Q: The target is an MGMT family protein from Pseudomonadaceae, and the binder is a 65-residue minibinder.

Target sequence: MIDQPPLLPPGADAEARRAAVYLVMAQIPTGKVVSYGEVAAMAGLGRAARWVGRLMSQLPDGTSLPWHRVIGAGGRLSLPAGSAAGHEQRMRLRTEGVTIINDRVDIRRHGWHSSEHSG

Starting binder: LSLEERERLYAFYLGQIKPLSPEALRQVLKTFAMESAEAKKIIDAAKSPKTAFKNLMKYFAFKDQ

Structure prediction before any mutation:
Amino acid sequence: MIDQPPLLPPGADAEARRAAVYLVMAQIPTGKVVSYGEVAAMAGLGRAARWVGRLMSQLPDGTSLPWHRVIGAGGRLSLPAGSAAGHEQRMRLRTEGVTIINDRVDIRRHGWHSSEHSG
Amino acid sequence: LSLEERERLYAFYLGQIKPLSPEALRQVLKTFAMESAEAKKIIDAAKSPKTAFKNLMKYFAFKDQ
Repeated sequence: MIDQPPLLPPGADAEARRAAVYLVMAQIPTGKVVSYGEVAAMAGLGRAARWVGRLMSQLPDGTSLPWHRVIGAGGRLSLPAGSAAGHEQRMRLRTEGVTIINDRVDIRRHGWHSSEHSG
Repeated sequence: LSLEERERLYAFYLGQIKPLSPEALRQVLKTFAMESAEAKKIIDAAKSPKTAFKNLMKYFAFKDQ
């Protein structure tokens, strides 16, 4: 597990932050998941999980960025199973071999950096 | 942002794209192009996906210069 990347400059605008998040998302491998907070940290935003979640809700329809691989802390799938987005997220994750039990993913097994969780 | 800060932002972007597969590169470019006419212009003007990426990342880092 790598320490947090350098923070973006304090004056970086919303577009710069969005670009940083997209670049992180594109790195998430098939069958792996990350939390909103981990994405924010990797993108240089510090503690910005809520901002990342809001950004995810604004992604353009038809994007192939792997938004389905971004989940809540502790492996929680916060998108409701009864919603269209929540259903699609679960379908995509299961297709990738990710096991979902009680709206949770086992982050020790499926977390992008958990195999490197030596630290 | 100062020039030094913009250079750090550009370097940050380049570090984030280093591990990207060709498929991941295309996904990012397509998403930016769907969101922004300016991004689409930058991407379309480049002769390769790698050049499109570098131009777009430079634009994001220096667009307020």

Where does the binder sit?

A: It covers the target helix running from E15 to Q27, a patch around M42, and loops around P9 and from P60 to P66. Every structure and binding outcome here is a computational prediction, not an assay result.

Q: How does a mutant with Q27H and M34H, both in binder helix 2, fare?

A: Predicted affinity falls, so the start remains the incumbent. H27 still touches target S64, but H34 keeps only target P60 and gives up G62. Nearby, binder T31 loses its hydrogen bond to target T63, and both T31 and E35 leave target P60. The pair may unsettle the fit against this loop.

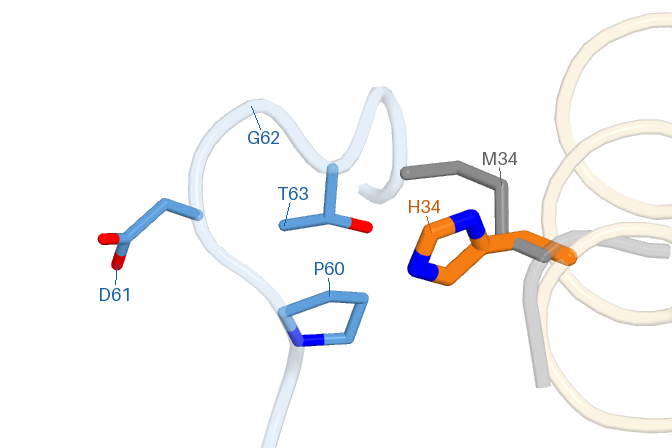
M34H beside target P60, G62 and T63, with the old side chain gray, the new one orange and target residues blue. In every panel, a dashed line is a polar contact in that particular model; the text counts only contacts that most of the models share.

Q: What about L1S at the binder's tip, with V28I in helix 2?

A: Predicted affinity is about level, and the incumbent stays. Serine drops leucine's contact with target G11, while the larger isoleucine reaches target Y22 and A26 as well as L23. The effects may cancel, or both may be small.

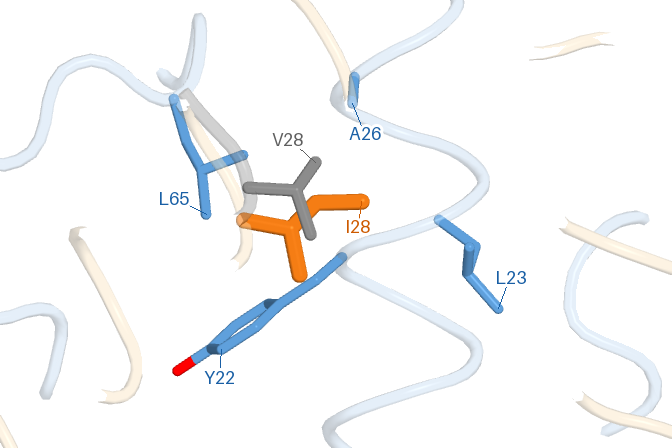
V28I with target Y22, L23 and A26.

Q: And Q27I with F32S, along the same helix?

A: The calculation has no clear preference, so neither is kept. I27 touches target L65 as well as S64, and binder L9 picks up target L8. Serine only grazes target Y22, where phenylalanine lay against A19 and Y22. That ring seems dispensable, at least alongside I27.

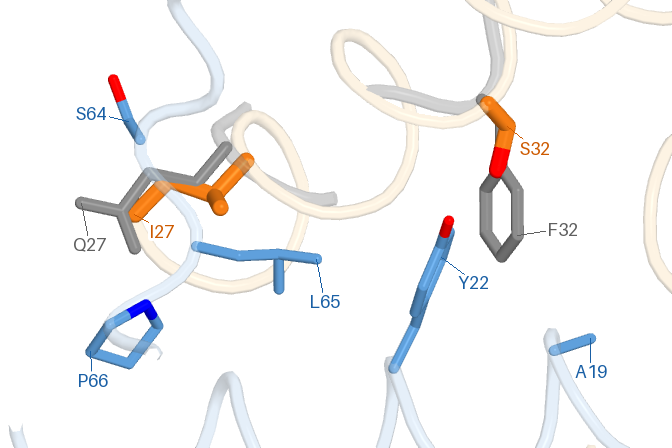
Q27I and F32S near target A19, Y22, S64 and L65.

Q: What do T31M and E35N do in helix 2?

A: This mutant is disfavored by the calculation. Methionine reaches target L59 but lacks the hydroxyl that bonded to T63. Neutral asparagine retains target P60 while losing glutamate's salt bridge to R18 and hydrogen bond to Y22. Those polar losses plausibly hurt, though neither replacement is isolated.

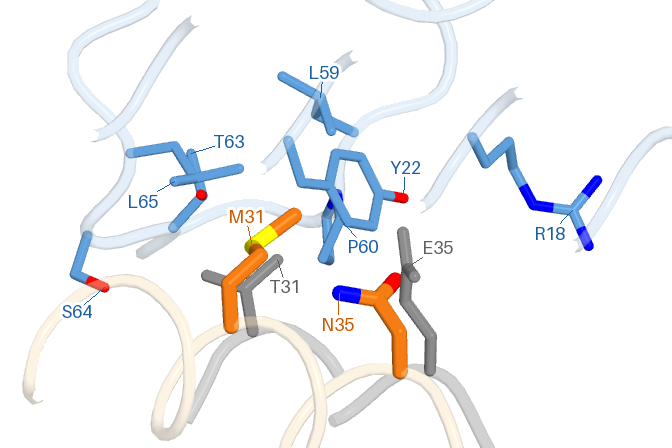
T31M and E35N among target R18, Y22, P60 and T63.

Q: How about Q16K, in helix 1?

A: Predicted affinity hardly moves, and glutamine stays. Lysine still rests on target L23 and bonds to the M42 backbone. It loses the hydrogen bond to target Q27, which therefore looks nonessential.

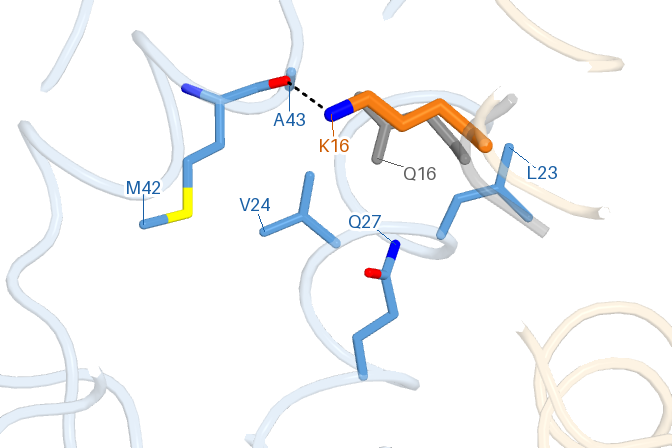
Q16K with target L23, Q27 and M42.

Q: What happens with T31S in helix 2 and F60N in helix 4?

A: Predicted affinity falls, and the incumbent stands. Although serine has a hydroxyl, it loses the bond to target T63, along with the P60 contact. Asparagine finds no lasting partner where phenylalanine covered target E15 and A19. Either loss could be responsible.

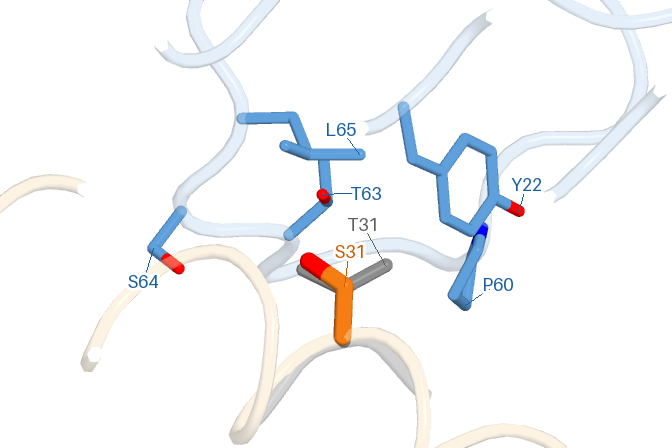
T31S beside target Y22, P60, T63 and L65.

Q: And P19K in helix 1, with M34L in helix 2?

A: The calculation favors this mutant, which becomes the incumbent. Lysine touches target Q27 as proline did, and leucine keeps methionine's contacts with target P60 and G62. Binder K30 gains a hydrogen bond to the target G62 backbone. Lysine may suit a helix better than proline, or leucine may seat the loop better, but the credit cannot be divided.

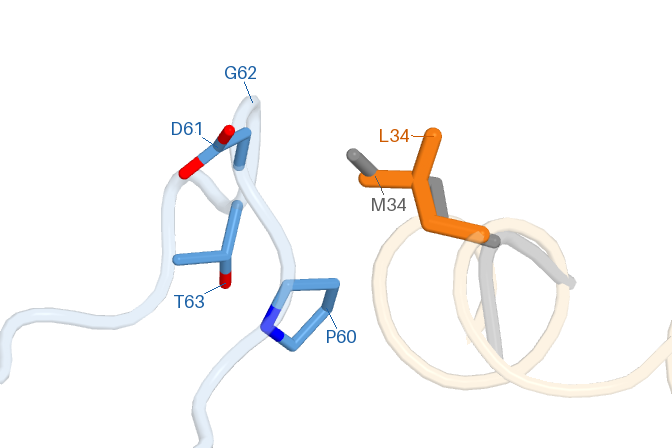
M34L against target P60 and G62.

Q: What about L34R, with Q65S at the binder's far end?

A: There is little change in predicted affinity, so neither carries forward. Arginine trades leucine's packing for hydrogen bonds to the target backbone at D61 and G62. Binder K30 loses its bond to target G62, and binder T31 leaves target P60, perhaps evening out the exchange. Binder position 65 has no stable contact either way.

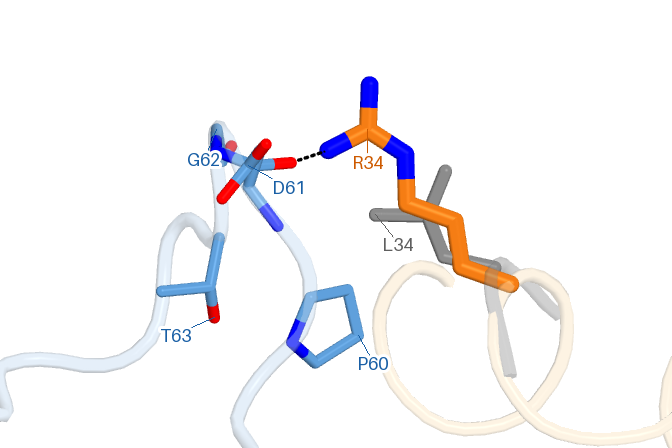
L34R beside target P60, D61 and G62.

Q: How do F12V in helix 1 and V28W in helix 2 compare with the incumbent?

A: Predicted affinity falls sharply. Of target P5, P6 and L8, the small valine keeps only P6. Tryptophan retains target Y22 and L23 and adds packing and a backbone hydrogen bond at A19, which binder Y13 stops touching. Lost coverage at position 12, crowding at 28, or both could explain the drop.

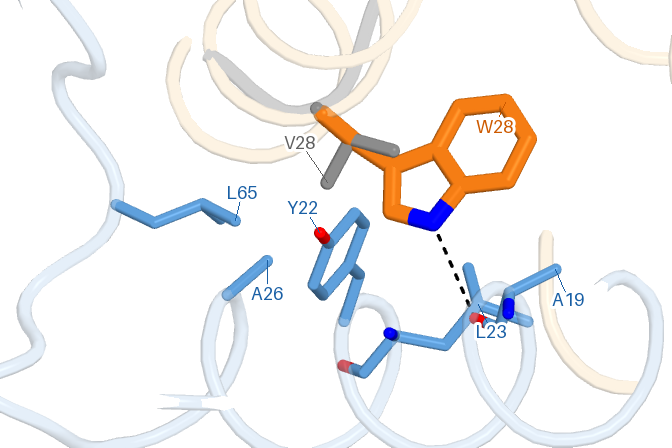
V28W among target A19, Y22 and L23.

Q: What does L20M do, in the loop after helix 1?

A: It leaves predicted affinity much the same, and leucine is retained. Methionine keeps target Q27 and exchanges A26 for L23, apparently one nonpolar contact for a comparable one.

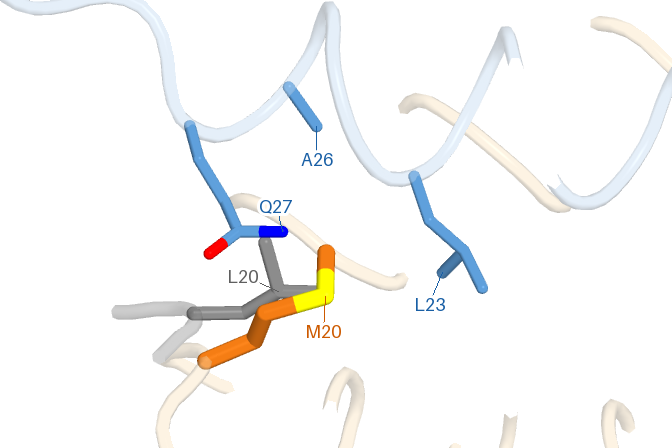
L20M with target L23, A26 and Q27.

Q: And E5D, in helix 1?

A: Predicted affinity rises, and D5 joins the incumbent. Glutamate has no persistent contact in the preceding incumbent, whereas aspartate sits against target P9, and binder R8 gains a hydrogen bond to the target L7 backbone. The shorter side chain, with the same charge, may let this loop settle closer. That seems to outweigh contacts lost by binder L20, V28 and E35 with target Q27, Y22 and P60, respectively.

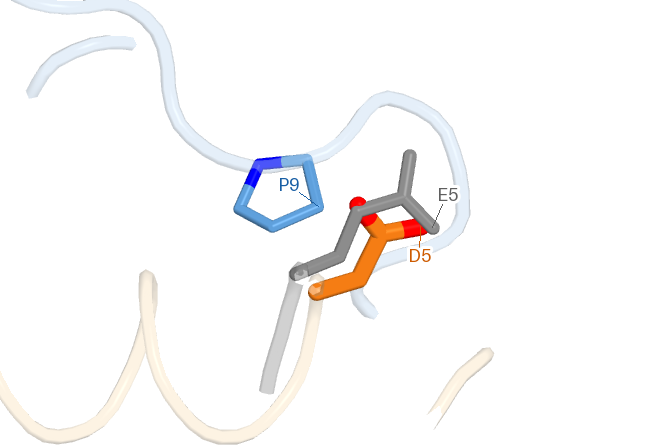
E5D next to target P9.

Q: What about F53L and F60L, both in helix 4?

A: The pair is favored by the calculation and carried forward. L53 keeps target L23, while L60 keeps target E15 but not A19, which binder M57 now touches. Binder Q27 gains a hydrogen bond to the target S64 backbone, and binder E35 regains target P60. Some packing disappears, including binder V28 against target L23. The smaller nonpolar side chains may let the helices reseat, though the contacts give no clear cause.

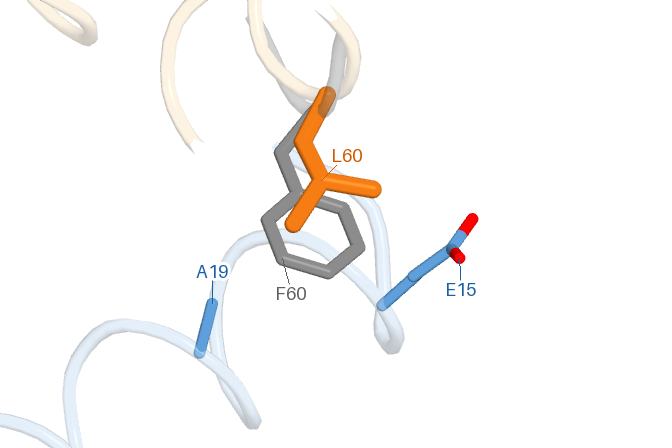
F60L near target E15 and A19.

Q: How does V28W fare with T31F, its neighbor in helix 2?

A: The calculation strongly disfavors it, and the incumbent holds. Tryptophan spreads from target Y22 onto A19 and L23, and phenylalanine reaches target L59 but cannot hydrogen-bond to T63. Binder K30 loses its bond to target G62, and binder Q27 now holds target S64 only through its own backbone. New contacts from binder F32 and S36 to target E15 do not rescue the mutant. The two rings probably distort a closely fitted surface.

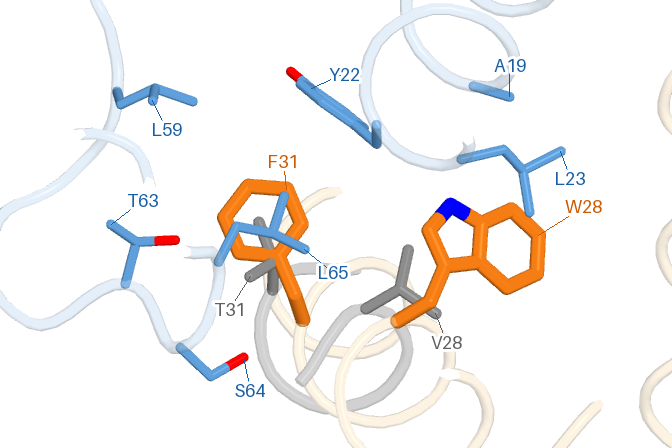
V28W and T31F among target Y22, L23, T63 and L65.

Q: What does E35D do on its own?

A: Predicted affinity holds steady, so glutamate stays. Aspartate loses target P60 but preserves the salt bridge to R18 and the hydrogen bond to Y22. This suggests that the carboxylate matters more than side-chain length.

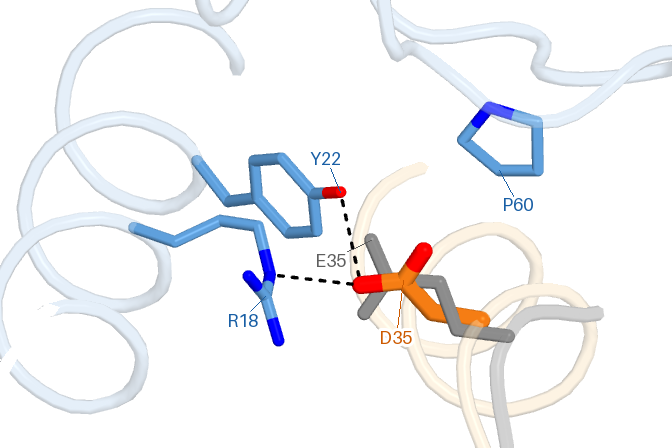
E35D with target R18, Y22 and P60.

Q: And R8E, in helix 1?

A: The calculation is essentially indifferent, and arginine remains. Glutamate only brushes target P9, on which arginine rests. Neither forms a salt bridge to the target, which may be why reversing the charge matters little.

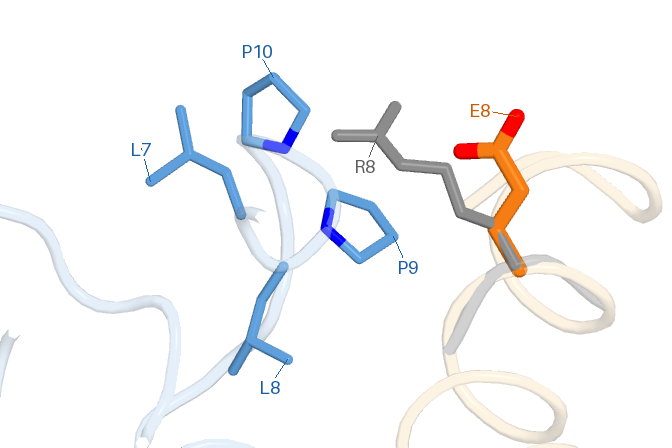
R8E beside target L7, L8 and P9.

Q: What if R8E comes with the adjacent replacement L9I?

A: Again predicted affinity is about unchanged, and neither is adopted. E8 now rests on target P9, and isoleucine touches target L8 and A12 besides P9, while binder L1 loses target A12. Packing seems mostly to be redistributed.

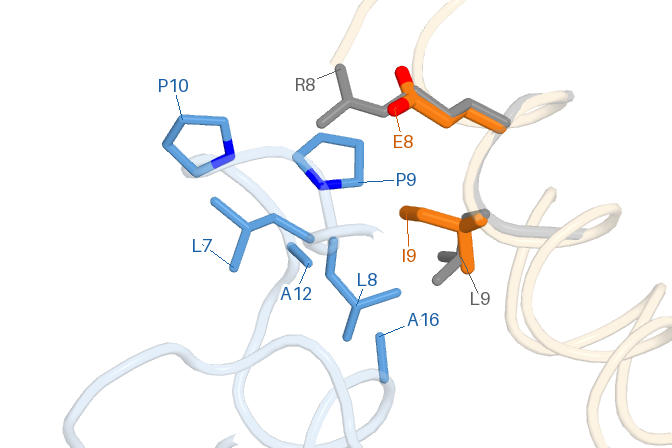
R8E and L9I near target L8, P9 and A12.

Q: Which design comes out best overall?

A: The one carrying E5D, P19K, M34L, F53L and F60L. Its predicted affinity is far above that of the start, and its interface is modelled with confidence.

Final binder: LSLEDRERLYAFYLGQIKKLSPEALRQVLKTFALESAEAKKIIDAAKSPKTALKNLMKYLAFKDQ

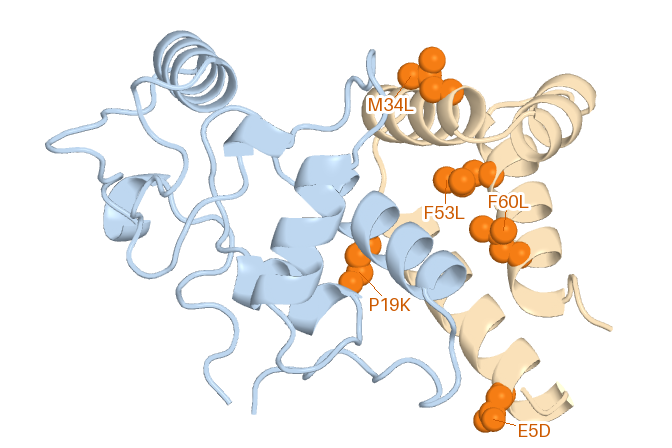
The whole final complex, with the target pale blue, the binder pale orange and side chains that differ from the start as orange spheres.

Q: What does this target want from a binder?

A: The predictions favor nonpolar cover of moderate size, held by a few polar anchors. In helix 1, aromatic F12 covers target P6, L8 and A43, while binder Y13 and Q16 touch target L23 and supply hydrogen bonds. Aspartate is favored over glutamate at binder position 5. Leucines at 53 and 60 are favored together, as are K19 and L34.

In helix 2, the predictions favor compact valine or isoleucine at 28, threonine at 31 to bond with target T63, and either acidic residue at 35 for target R18 and Y22. They argue against tryptophan at 28 and against serine, methionine or phenylalanine at 31. More tentatively, they argue against shrinking binder F12, neutralizing E35 or making position 60 polar. Each of these warnings rests on paired replacements, but the bulky mutants show that touching more of the target need not raise predicted affinity.